An antibody Fv against a Chryseobacterium HRDC domain-containing protein

The binder covered a mostly helical surface of an HRDC domain-containing protein from Chryseobacterium, where charged and polar side chains lay among a few hydrophobic ones and a short stretch of loop. All structures and outcomes here were computed, and none was measured at the bench.

Target sequence: MMKIKVLQIRISERFQHPDECLVNDFLDRHEIIQMNAKLIEDETNYWSILIYYKNKSASTVPQKFFVASEKELSEDEKLIFSELRKWRMSKSKDLRLMPFMICHNTHLFSIAKYKPQTAEELLHIKGFNESKIKKYGLEIIEVLQNV

Starting Fv: VH: QVQLQQSDAELVKPGASVKISCKASGYTSPFTKFHWVKQKPEQGLEWIGYIERHHGEAKYNEKFKGKATLTADKSSSTAYMQLNSLTSEDSAVYFCKMGFLSYWGQGTTLTVSS VL: DIVMTQSQKFMSTSLGNRVSVTCKASQNIRGNLAWFQQKPGQSPKTLIYSARWQFSGVPDRFTGSGSGTDFTLTINNVQSEDLAEYFCQQQPQKPNTFGGGTKLEIK

Numbering runs sequentially along each chain. Binder residues are marked HC (heavy chain) or LC (light chain), and unmarked residues belong to the target.

LC Ser50 to Asn, placed in the starting design, shifted predicted binding very unfavorably. This CDR-L2 serine had rested against Thr118 and Ala119 and hydrogen bonded to the Ala119 backbone. The mutant had no reliable pose, so its contacts could not be read. Asparagine is also polar, but its larger amide may not have matched the close fit of the hydroxyl.

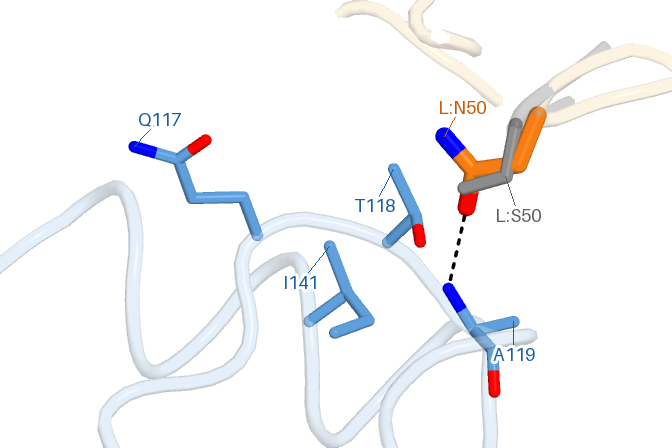
LC Ser50 to Asn near Thr118 and Ala119, with the old side chain gray, the new one orange and target residues blue. Throughout, dashed lines are the polar contacts of just the one model drawn; the text counts only contacts that most of the models share.

The LC Arg52 to His mutant was predicted to bind far less tightly than the starting design. The CDR-L2 arginine had formed salt bridges with Glu120 and Glu130, whereas the mutant could not be placed with confidence. Histidine, shorter and mostly neutral, was probably unable to serve both carboxylates.

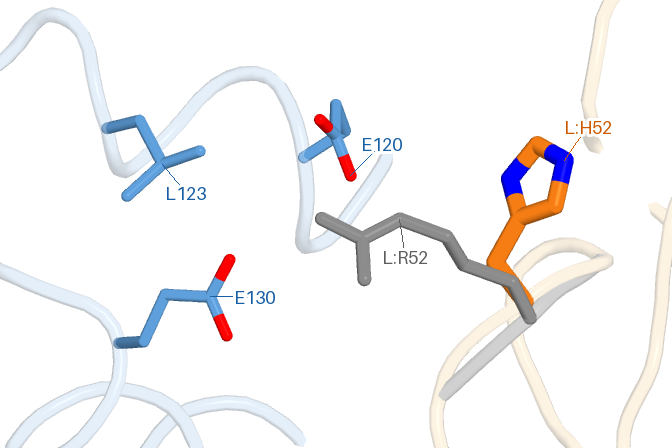
LC Arg52 to His, laid onto the earlier pose, with Glu120 and Glu130.

With HC Leu101 to Ile, the binder was expected to bind more tightly. Both side chains packed against Leu138 from CDR-H3, so the contacts did not explain the gain, although branching nearer the backbone may have improved the fit. This mutant became the working design.

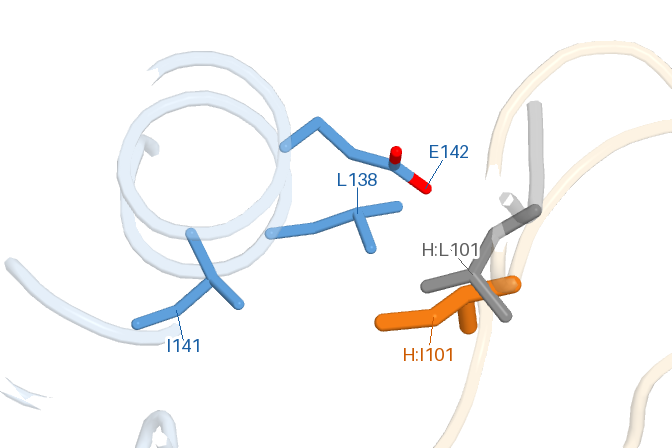
HC Leu101 to Ile beside Leu138, Ile141 and Glu142.

LC Pro92 to Leu shifted predicted binding favorably. The CDR-L3 proline had leaned on Gln145, while the leucine made no lasting contact with the target. Elsewhere, the framework residue LC Tyr49 gained a hydrogen bond to the Leu138 backbone. The benefit may have been indirect, with loss of the rigid proline letting the Fv settle differently. The change was kept alongside HC Ile101.

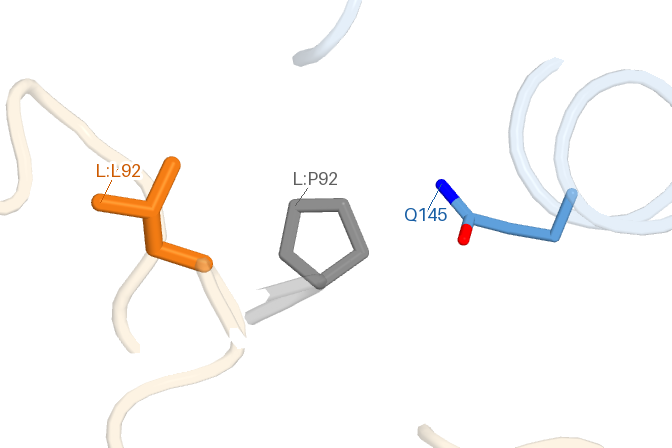
LC Pro92 to Leu near Gln145.

The LC Arg30 to Leu mutant was predicted to bind much less tightly than the working design. The CDR-L1 arginine had hydrogen bonded to Gln117, which a leucine side chain cannot do, and the leucine found no steady partner. HC Pro30 also lost its packing on Trp87, suggesting that the disturbance reached across the interface.

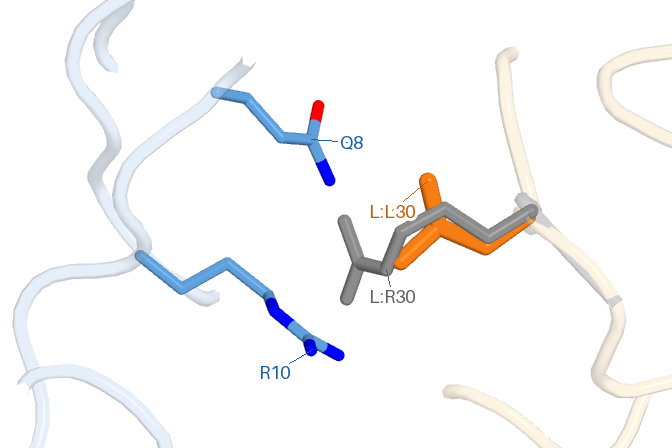
LC Arg30 to Leu, with the old binder laid onto the new pose and Gln8 and Arg10 drawn.

With HC Pro30 to Thr and HC Phe100 to Lys together, the binder was expected to bind less tightly. In CDR-H1, the proline had packed on Trp87 and Glu139. Threonine kept Glu139, gave up Trp87, and added packing on Val143 and a backbone hydrogen bond to Asn146, while HC Tyr27 came away from Asp94. In CDR-H3, lysine retained the phenylalanine's backbone hydrogen bond to Glu142 and its packing on Gln145. The visible shifts lay in CDR-H1, but neither change could be blamed alone, and both were dropped.

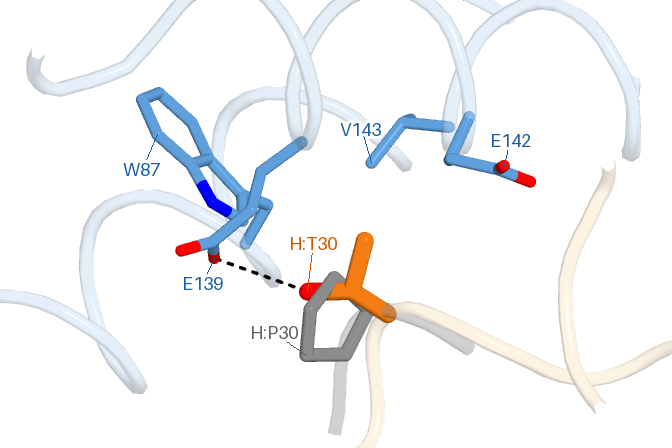
HC Pro30 to Thr among Trp87, Glu139, Glu142 and Val143.

LC Ser50 to Gly shifted predicted binding strongly for the worse, and no dependable pose emerged. Glycine removed the side chain that had sat against Thr118 and Ala119. Since both a larger and a smaller residue had fared badly, the site seemed to need serine's particular size and hydroxyl.

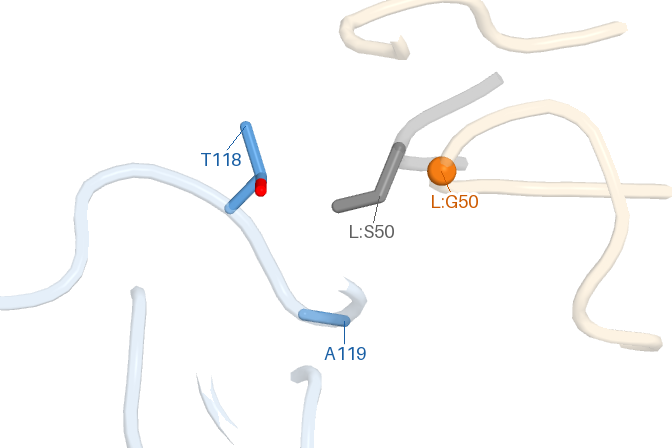
LC Ser50 to Gly beside Thr118 and Ala119.

The HC Thr32 to Val mutant was predicted to bind far less tightly than the working design. This CDR-H1 threonine had both packed on Asn146 and hydrogen bonded to it. Valine, nearly the same shape but with a methyl in place of the hydroxyl, only grazed that residue. HC Tyr27 also lost Asp94, and HC Pro30 lost Trp87 and Glu139, so the hydroxyl may have helped hold the whole loop against the target.

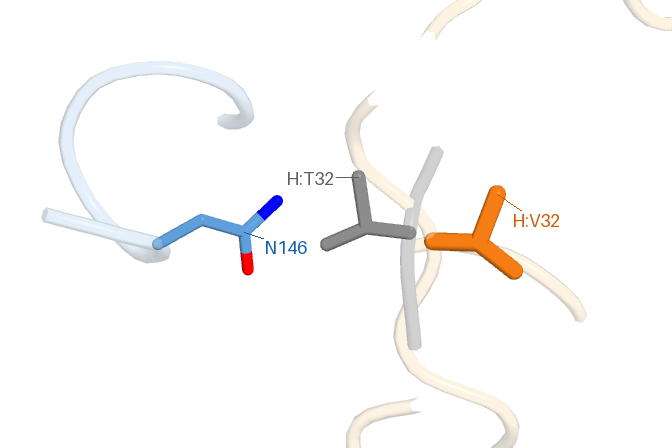
HC Thr32 to Val next to Asn146.

With HC Ile101 to Val and LC Ser50 to Phe, the binder was expected to bind much less tightly. The isoleucine had packed on Leu138 and made a backbone hydrogen bond to Glu142, and the serine had held Thr118 and Ala119. The mutant's placement was too uncertain to show what survived. An aromatic ring in the serine's small space was a plausible cause, given the earlier changes there, but the shorter valine could also have contributed.

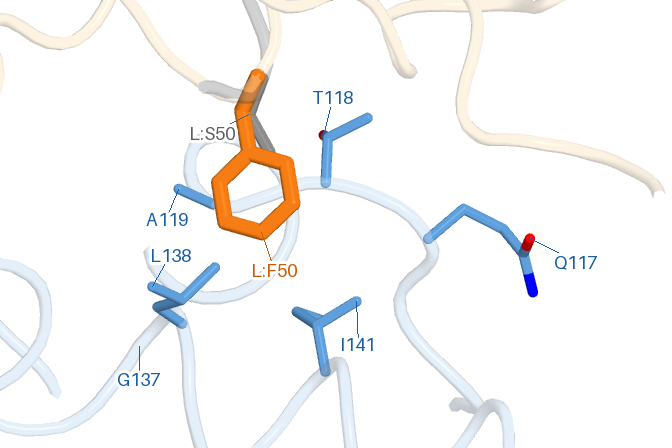
LC Ser50 to Phe among Thr118, Ala119, Gly137 and Leu138.

HC Thr32 to Val, combined with LC Gly31 to Asn, shifted predicted binding very unfavorably and left no trustworthy pose. The pair removed the hydroxyl that had bonded to Asn146 and added a side chain where CDR-L1 had only brushed Thr118. Valine alone had already carried a large predicted cost, so little could be learned about the asparagine.

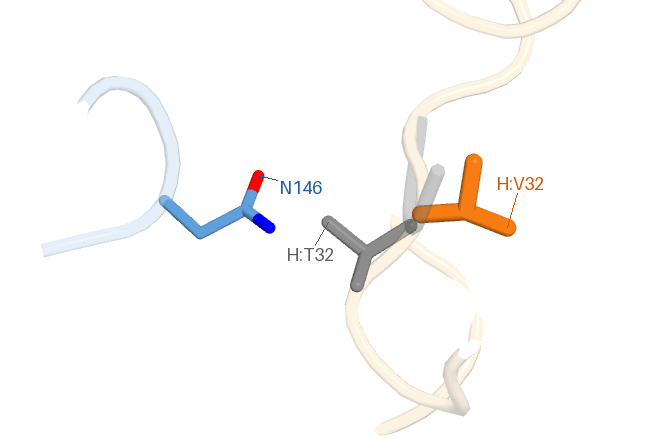
HC Thr32 to Val, laid onto the earlier pose, with Asn146.

The HC Gly99 to Lys mutant was predicted to bind far less tightly than the working design. The CDR-H3 glycine had made only glancing contact with Glu142. A lysine might in principle have paired with that acid, yet the mutant had no convincing pose. The loop may have needed glycine's small size or backbone freedom to lie close to the helix.

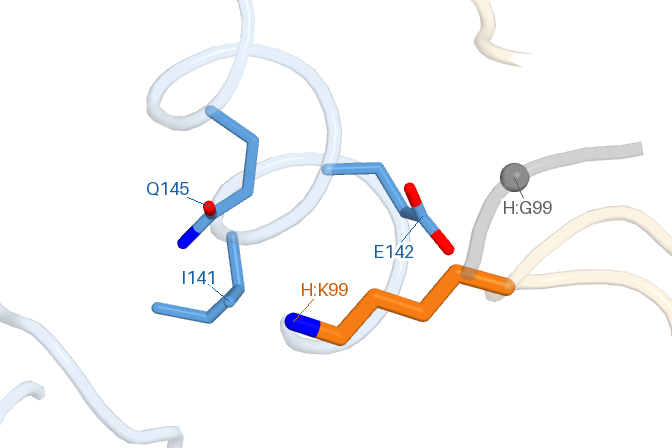
HC Gly99 to Lys, laid onto the earlier pose, with Ile141, Glu142 and Gln145.

With HC Ser29 to Gln and HC Lys33 to Gln, the binder was expected to bind more tightly. At the first of these CDR-H1 positions, a hydrogen bond to Ser90 gave way to packing on the same residue. At the second, a hydrogen bond to the Gln145 backbone was replaced by one to Asn146, whose amide could suit a glutamine that both donates and accepts. HC Ser102 lost a hydrogen bond to Glu142. The gain could not be assigned to either change, and both entered the working design.

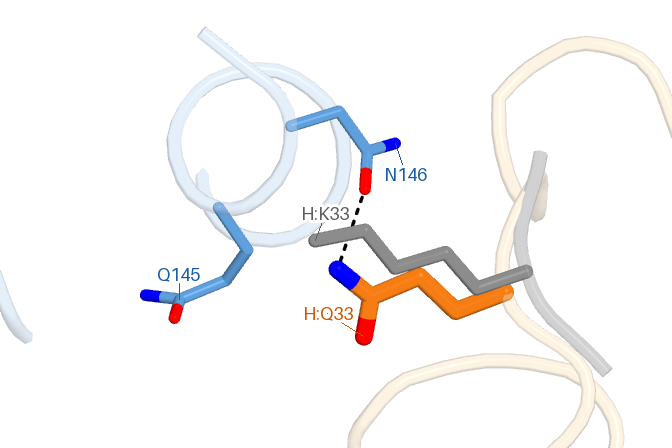
HC Lys33 to Gln beside Gln145 and Asn146.

LC Arg52 to Lys shifted predicted binding unfavorably. Lysine kept the salt bridge to Glu120 but lost the one to Glu130. Positive charge alone was apparently not enough, and arginine's longer reach and broad guanidinium group probably let it span both acids.

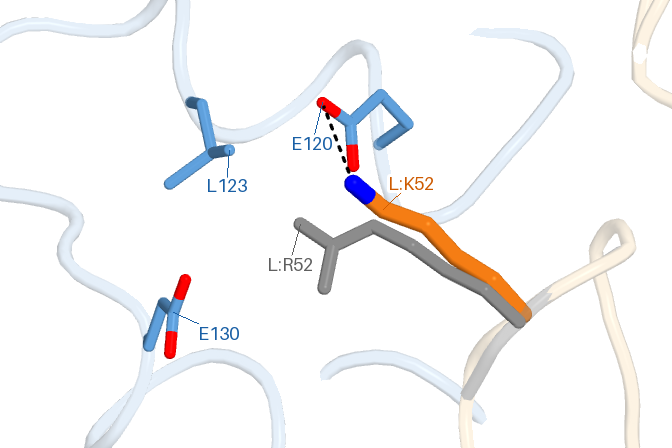
LC Arg52 to Lys with Glu120, Leu123 and Glu130.

HC Thr32 to Val, now made in the working design that carried both glutamines, was predicted to bind less tightly. The hydrogen bond to Asn146 again dwindled to a faint touch, and HC Tyr27 lost its packing on Lys91 and Asp94. The penalty was milder than before, perhaps because HC Gln33 offered Asn146 another partner.

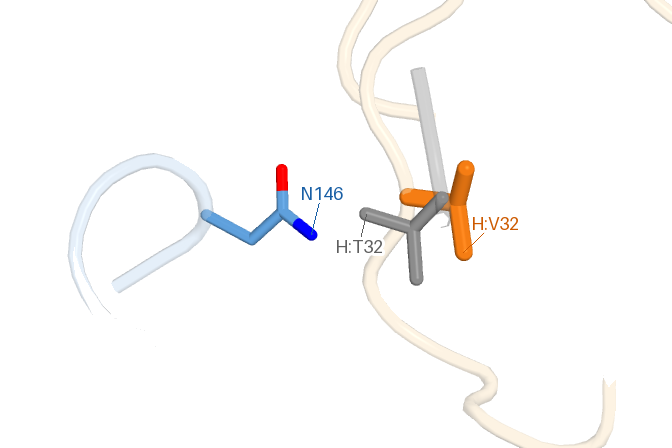
HC Thr32 to Val near Asn146.

With HC Thr32 to Val and HC Phe100 to Leu, the binder was expected to bind less tightly. Valine packed on Asn146 without hydrogen bonding, while leucine preserved the backbone bond to Glu142 and the packing on Gln145. Glu142 gained packing from HC Ile101 and a hydrogen bond from HC Ser102, but HC Tyr27 lost Lys91, Asp94 and its hydrogen bond to Glu139. The outcome resembled that of valine alone, so the leucine showed no clear effect of its own. Neither change was kept.

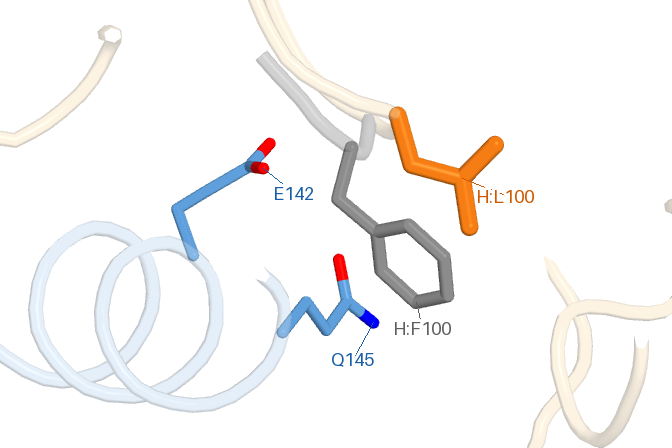
HC Phe100 to Leu, with the old binder laid onto the new pose and Glu142 and Gln145 drawn.

The best design overall carried HC Ser29 to Gln, HC Lys33 to Gln, HC Leu101 to Ile and LC Pro92 to Leu. It was predicted to bind far more tightly than the starting design, with moderate confidence in the modelled interface.

Final Fv: VH: QVQLQQSDAELVKPGASVKISCKASGYTQPFTQFHWVKQKPEQGLEWIGYIERHHGEAKYNEKFKGKATLTADKSSSTAYMQLNSLTSEDSAVYFCKMGFISYWGQGTTLTVSS VL: DIVMTQSQKFMSTSLGNRVSVTCKASQNIRGNLAWFQQKPGQSPKTLIYSARWQFSGVPDRFTGSGSGTDFTLTINNVQSEDLAEYFCQQQLQKPNTFGGGTKLEIK

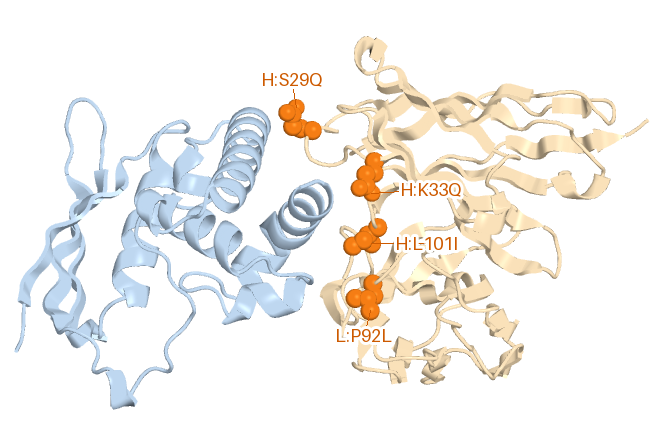
The final complex, with the target pale blue, the binder pale orange and side chains that differ from the start as orange spheres.

On the light chain, the predictions favored a small hydroxyl at LC 50 against Thr118 and Ala119, arginine at LC 52 between Glu120 and Glu130, and a hydrogen-bonding arginine at LC 30 for Gln117. Leucine was preferred to proline at LC 92. The aromatic LC Tyr49, LC Trp53 and LC Phe55 together covered a patch including Ala119, Leu123, Ile133 and Leu138, although they were never varied.

On the heavy chain, the predictions favored threonine at HC 32 for Asn146, glutamines at HC 29 and HC 33 as a pair, glycine at HC 99 and isoleucine at HC 101 on Leu138. HC 100 kept its contacts with Glu142 and Gln145 with each side chain tried, and designs that pulled HC Tyr27 or HC Pro30 away from the helix bearing Trp87 and Asp94 fared worse. The changes to avoid, by these predictions, were resizing LC Ser50, shortening LC Arg52, putting a long side chain at HC 99, and replacing the polar groups of HC Thr32 or LC Arg30 with hydrocarbon.